Engineer: The target is an AlpA family phage regulatory protein from Bradyrhizobium: MLEMDDTRKGPRRMLRIEQVLELVPVGRTTLMRMIERKEFPSGHFISPNKRVWYEDEIELWQGSLPAESRRKKSAQRRAKAGQLR

The starting nanobody, numbered sequentially, is: QVQLVESGGGSAQPGGSLRLSCAVSGSDARIKIAGWFRQAPGKQRELVARIRAIDGDTNYADSVKGRFTISRDNGWNTVYLQSNSLKPEDSAVYYCNVLAEDSSGNYLGGYWGQGTQVTVSS

A model of the two together, with the target as the first chain:
Amino acid sequence: MLEMDDTRKGPRRMLRIEQVLELVPVGRTTLMRMIERKEFPSGHFISPNKRVWYEDEIELWQGSLPAESRRKKSAQRRAKAGQLR
Amino acid sequence: QVQLVESGGGSAQPGGSLRLSCAVSGSDARIKIAGWFRQAPGKQRELVARIRAIDGDTNYADSVKGRFTISRDNGWNTVYLQSNSLKPEDSAVYYCNVLAEDSSGNYLGGYWGQGTQVTVSS
């Protein structure tokens, strides 16, 4: 089926690390550590030294963030384990 | 790479319902999060709903809260969007996407398919 040129379906927007860091307010080293720990999307290489991310990947990742920190959960677990049982 | 194929769109009257399906294939990657996006003519793509794999937590755009429900089967082979109480403003092409970790440790999104058109008559 032919429709008019679907300009609404244009290419997915790619972001460079600098643009990602503007959206995800951490240091570059922290972001790279998050990638190593599989806590952030690994991205795609458009050339050997150029890593990019699709904007929709960042949007989904933002939706995956916990509301409560891991440090707080660990403290709650230790406090609960210390209670008389 | 995770492959995604959307289906279940079509025409509906206001107040009607459609169930959209997103077939997920292409590897034994572990899905971490899935979402539905939509794009109406002349508008930016927007995230409509997402579901987190680790705890099942869901979140919705304000415009669809209480009307749309995202879900999935046990194996994450299919992700659904149950779209109730449809309005003309819901007319758009709907796309699904996921973030998944493959066996090599890559954490990537899937390929967007052609989407599935939802048209709600005015």

Analyst: Every structure and binding outcome here is computed rather than measured.

Engineer: What do the nanobody mutations I33->Q and N97->R do?

Analyst: Predicted affinity decreases. In CDR1, I33 packs against the target's helical L60, G63 and S64, while N97 in CDR3 hydrogen-bonds to target D56. The candidate has no reliable pose, so neither mutation can be singled out.

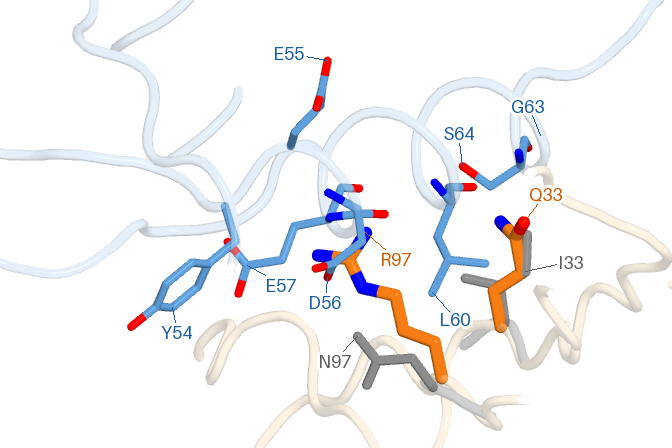
I33->Q and N97->R near target D56, L60 and S64, with old side chains gray, new ones orange and target residues blue. Here and below, any dashes link polar atoms that lie close in one sampled model; some don't hold up in repeat predictions, and the text doesn't count them.

Engineer: And I33->R with G105->R?

Analyst: Again, predicted affinity decreases, with no dependable pose. Charge may suit I33's site beside target L60 poorly, or arginine at 105 in CDR3 may repel nearby target K38.

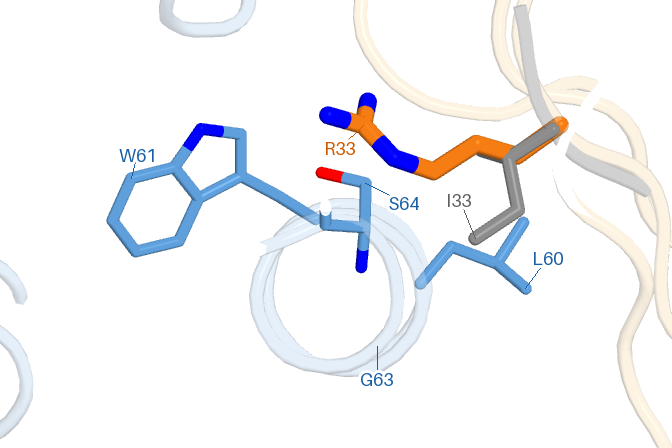
I33->R beside target L60, W61, G63 and S64.

Engineer: How about R52->Q and G110->W?

Analyst: The pair decreases predicted affinity. CDR2's R52 hydrogen-bonds to the backbone of target L65, and CDR3's G110 grazes target R12. Lost reach or added bulk could matter, but the pose is unresolved.

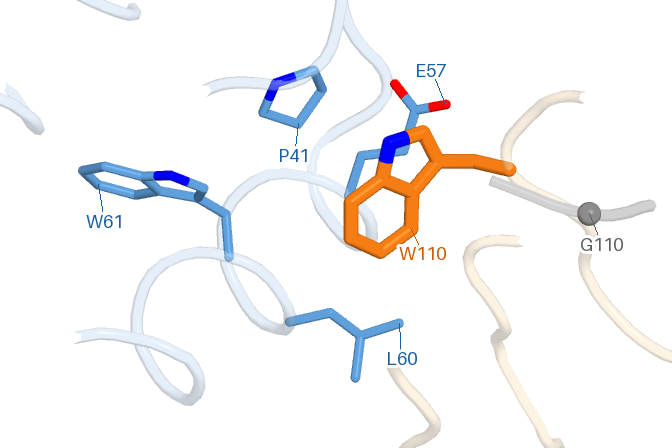
G110->W with target P41, E57, L60 and W61.

Engineer: What about G110->E alone?

Analyst: Predicted affinity decreases, and the placement is uncertain. Glutamate might have paired with target R12, but with tryptophan also faring poorly, this position may need glycine's small size or flexibility.

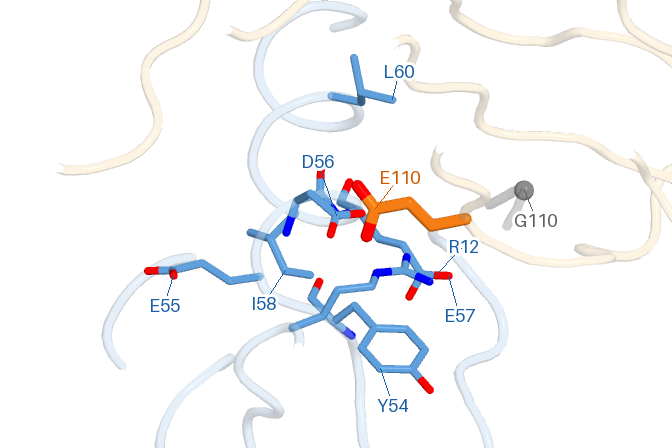
G110->E with target R12, D56 and E57.

Engineer: Suppose we combine K32->Y, Y107->W and G109->P.

Analyst: That candidate's predicted affinity decreases, without a credible pose. In the incumbent, still the starting design, K32 skims target K38, Y107 lies along the target's K38–S42 loop, and G109's backbone hydrogen-bonds to target E57. Proline cannot donate a backbone hydrogen bond, one possible cause.

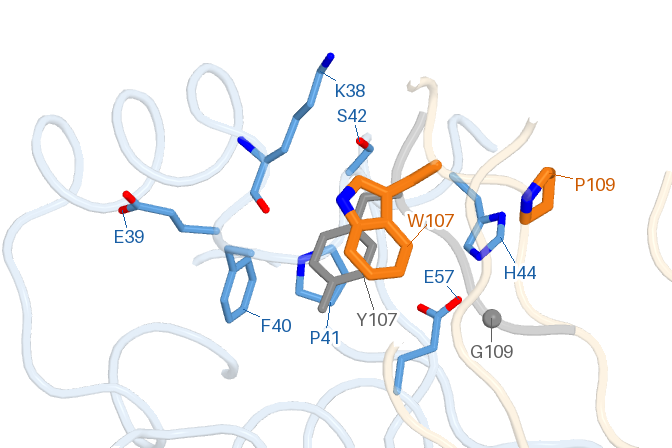
Y107->W and G109->P near target F40, P41, S42 and E57.

Engineer: What happens with R50->T and G109->Q?

Analyst: Predicted affinity increases, making this the incumbent. Q109 trades glycine's backbone bond for hydrogen bonds to target R12 and D56, plausibly because its amide both accepts and donates. In CDR2, T50 gives up arginine's bond to target G63. The pose shifts and Y107 loses its bonds to target S42, so credit stays with the pair.

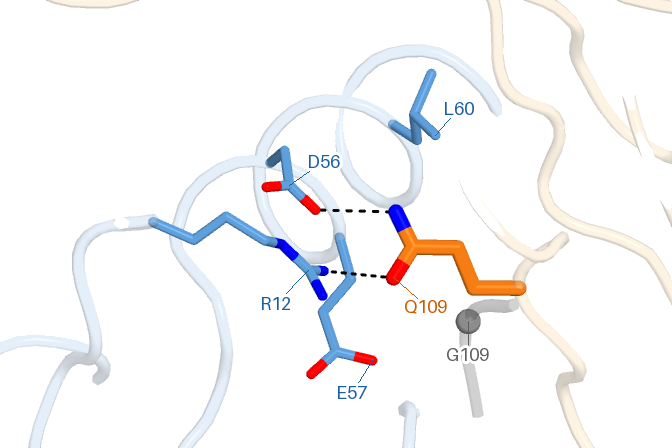
G109->Q among target R12, D56, E57 and L60.

Engineer: From there, G35->W, R52->L and N106->W?

Analyst: Predicted affinity decreases sharply. G35 sits near target L60, N106 rests on target K38, and R52 now bonds to the target backbone at G63 and L65, which leucine's side chain cannot do. With no trustworthy pose, the cause stays open.

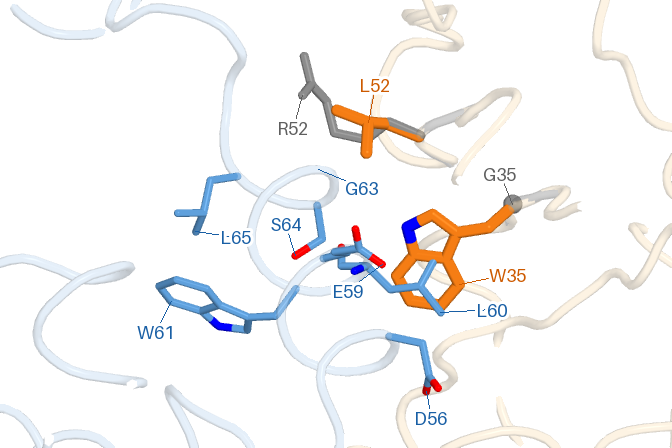
G35->W and R52->L near target L60, G63 and L65.

Engineer: How do I33->L and Y107->W fare?

Analyst: There is a large decrease in predicted affinity, and no settled pose. Leucine changes the shape presented to target L60, while tryptophan removes the hydroxyl of Y107, now hydrogen-bonded to target W61. Either could disturb the fit.

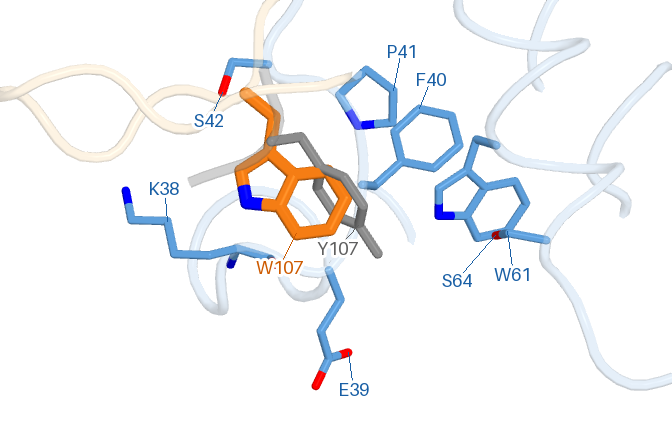
Y107->W with target F40, P41 and W61.

Engineer: And R52->F with V98->F?

Analyst: Predicted affinity decreases steeply, and the arrangement is unclear. Phenylalanine cannot reproduce R52's hydrogen bonds, and a ring might crowd position 98, where valine just brushes target L60.

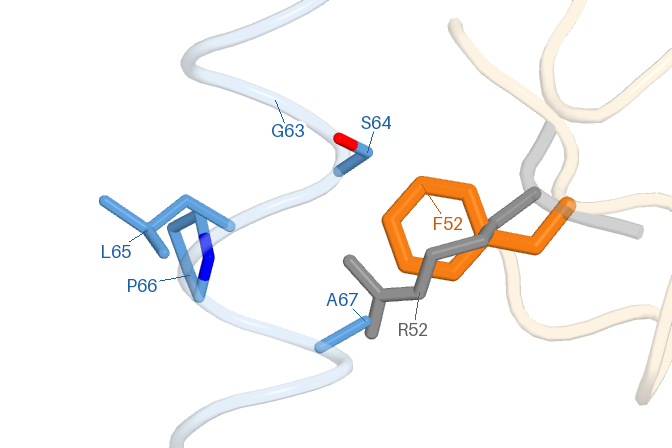
R52->F beside target G63, S64, L65 and P66.

Engineer: What about I33->T and L99->I?

Analyst: They bring a large decrease in predicted affinity, with no convincing pose. I33 and CDR3's L99 both contact target L60, and L99 also meets target W61. That greasy patch may be sensitive to polarity or branching.

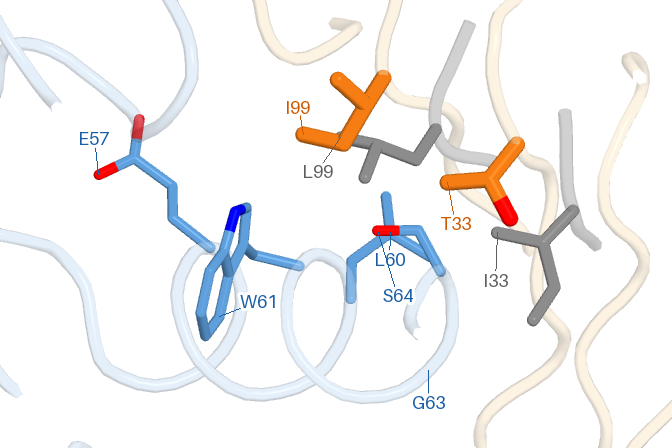
I33->T and L99->I near target L60 and W61.

Engineer: How about N106->W, Y107->F and Q109->Y, all in CDR3?

Analyst: Predicted affinity increases greatly, giving a new incumbent in a shifted pose. F107 contacts target S42 instead of the E39–P41 stretch and W61. Y109 leaves target R12 and D56 to pack on H44, a plausible partner for a ring. W106 only skims the target, while I33 gains target W61. Framework R45 also moves away from like-charged target R12. The mutations share the credit.

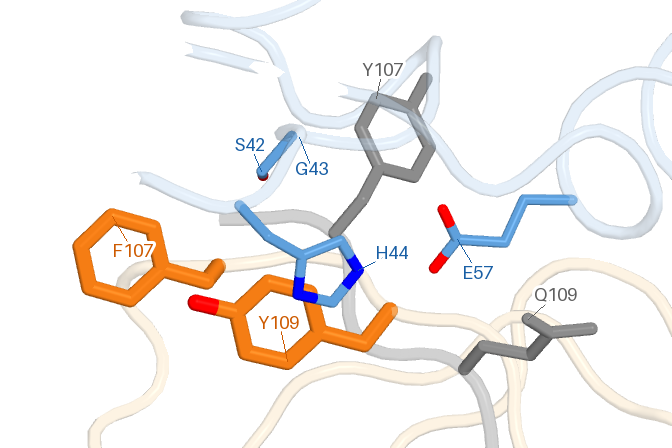
Y107->F and Q109->Y near target S42, G43, H44 and E57.

Engineer: What does D57->H do in CDR2?

Analyst: It increases predicted affinity and joins the incumbent. Aspartate scarcely reaches target S64 and P66, whereas histidine packs on P66, although T50 loses contact with target G63. A ring probably suits proline's nonpolar face better than a carboxylate does.

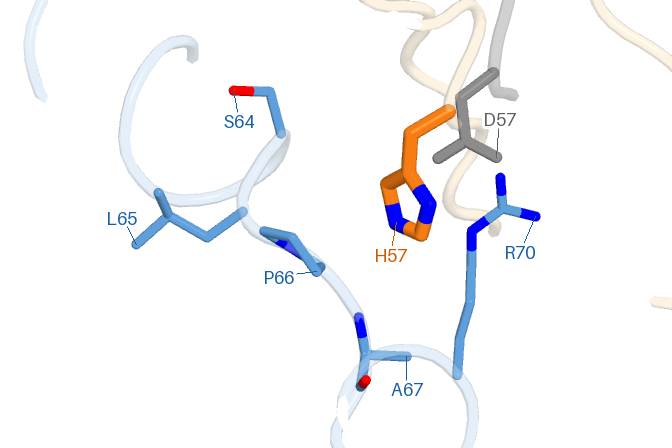
D57->H beside target S64, L65 and P66.

Engineer: And K32->W with W106->N?

Analyst: Predicted affinity decreases substantially. In CDR1, W32 spreads across target K38–P41 and W61, which lysine hardly reached, and E101 gains a salt bridge to target K38. But R52 loses target P66 and L108 loses target F40, while N106 remains peripheral. Added contacts need not mean a better design.

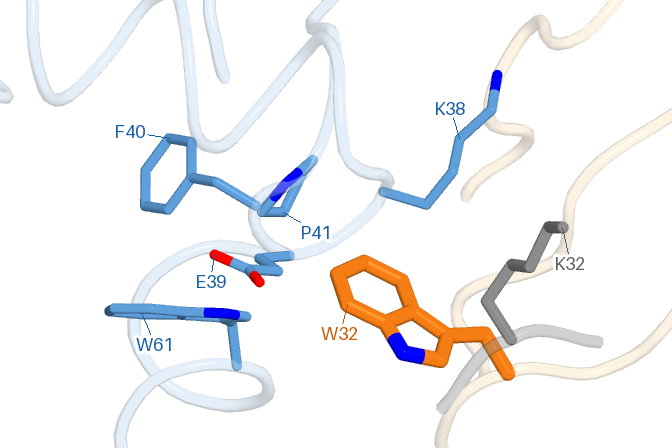
K32->W with target K38, F40, P41 and W61.

Engineer: What if K32->W and W106->N come with E101->T?

Analyst: Against the incumbent, predicted affinity again decreases greatly. W32 covers the same patch, but T101 loses glutamate's contact with target K38, and N106 has no lasting partner. L108 also loses its packing on target F40 and P41 and its backbone pairing with S42, suggesting a looser hold on that loop.

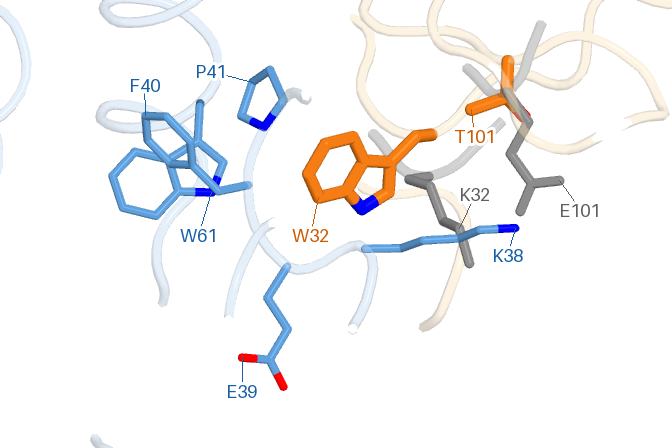
K32->W and E101->T near target K38, F40 and W61.

Engineer: How do L99->V and G105->A compare?

Analyst: Predicted affinity decreases. L99 spans target P41, E57, L60 and W61, but the shorter valine reaches only L60. A105 keeps the backbone bond to target K38, so lost packing at 99 is the likelier cause.

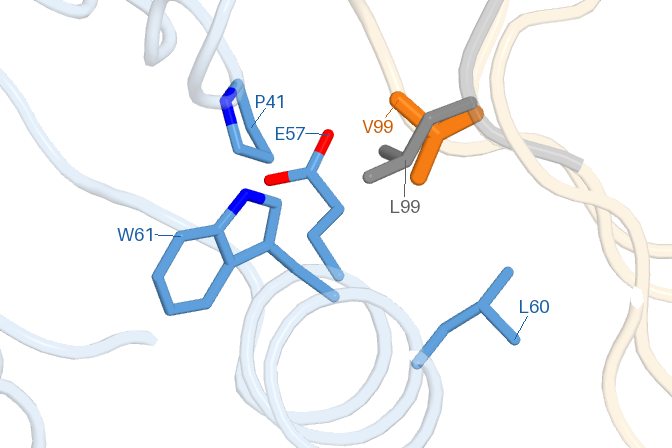
L99->V with target P41, E57, L60 and W61.

Engineer: And L99->Y, F107->V and L108->Q?

Analyst: The decrease in predicted affinity is large. Y99 hydrogen-bonds to the backbone of target F40 but abandons L60 and W61. V107 retains little contact with target S42, and Q108 loses leucine's packing on target K38, F40 and P41 and its bonds to S42. The new polar bond apparently cannot offset these losses.

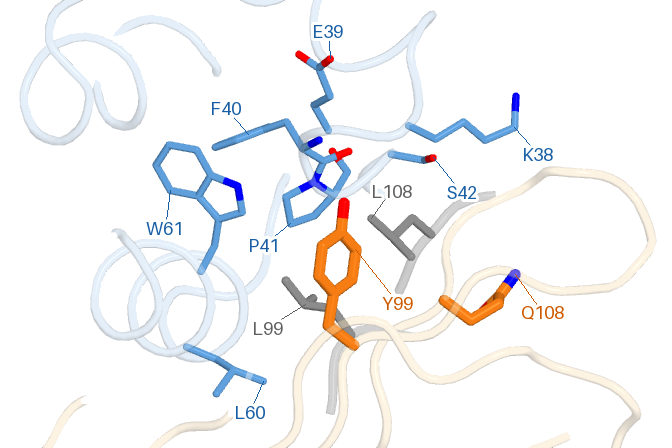
L99->Y and L108->Q near target F40, P41, S42 and L60.

Engineer: What does W106->N do alone?

Analyst: Predicted affinity decreases sharply, so this mutation could account for both K32->W outcomes. Direct contacts don't explain it, since asparagine packs on target S42, which tryptophan only grazes. However, N97 loses target L60, L99 loses target E57, and G105 loses its bond to target K38. W106 may help hold CDR3 in shape.

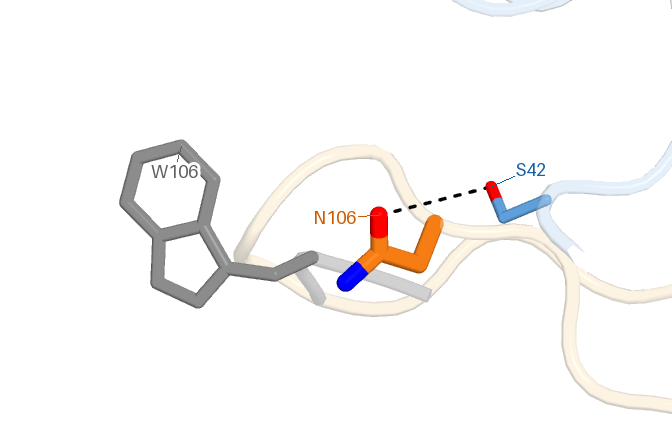
W106->N beside target S42.

Engineer: Which design comes out best?

Analyst: The incumbent carrying R50->T, D57->H, N106->W, Y107->F and G109->Y, with a confidently modelled interface and predicted affinity far above the start: QVQLVESGGGSAQPGGSLRLSCAVSGSDARIKIAGWFRQAPGKQRELVATIRAIDGHTNYADSVKGRFTISRDNGWNTVYLQSNSLKPEDSAVYYCNVLAEDSSGWFLYGYWGQGTQVTVSS

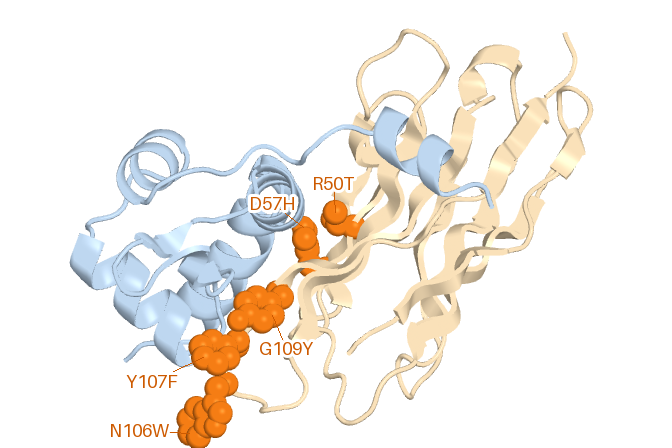
The final complex, with the target pale blue, the nanobody pale orange and side chains that differ from the start as orange spheres.

Engineer: What does this target want from a binder?

Analyst: The predictions favor nonpolar cover for the target helix around L60 and W61, supplied by nanobody I33, F37 and L99. Nearby, nanobody R45 forms a salt bridge with target E59, W112 hydrogen-bonds to target D56, and G110's backbone bonds to target E57. Polar T50 and N59 in CDR2 meet the target backbone from G63 to L65, while R52 and the ring of H57 rest on target P66.

On the target's K38–S42 loop, they favor nanobody L108 for packing and backbone pairing, flanked by aromatics: F107 on target S42, Y109 on target H44, and W106, which matters despite little contact.

They disfavor asparagine at nanobody 106 in this setting and glutamate at 110 in the starting design. Replacing I33, R52, L99 or L108 also looks risky, though each of those mutations comes only in combination with others.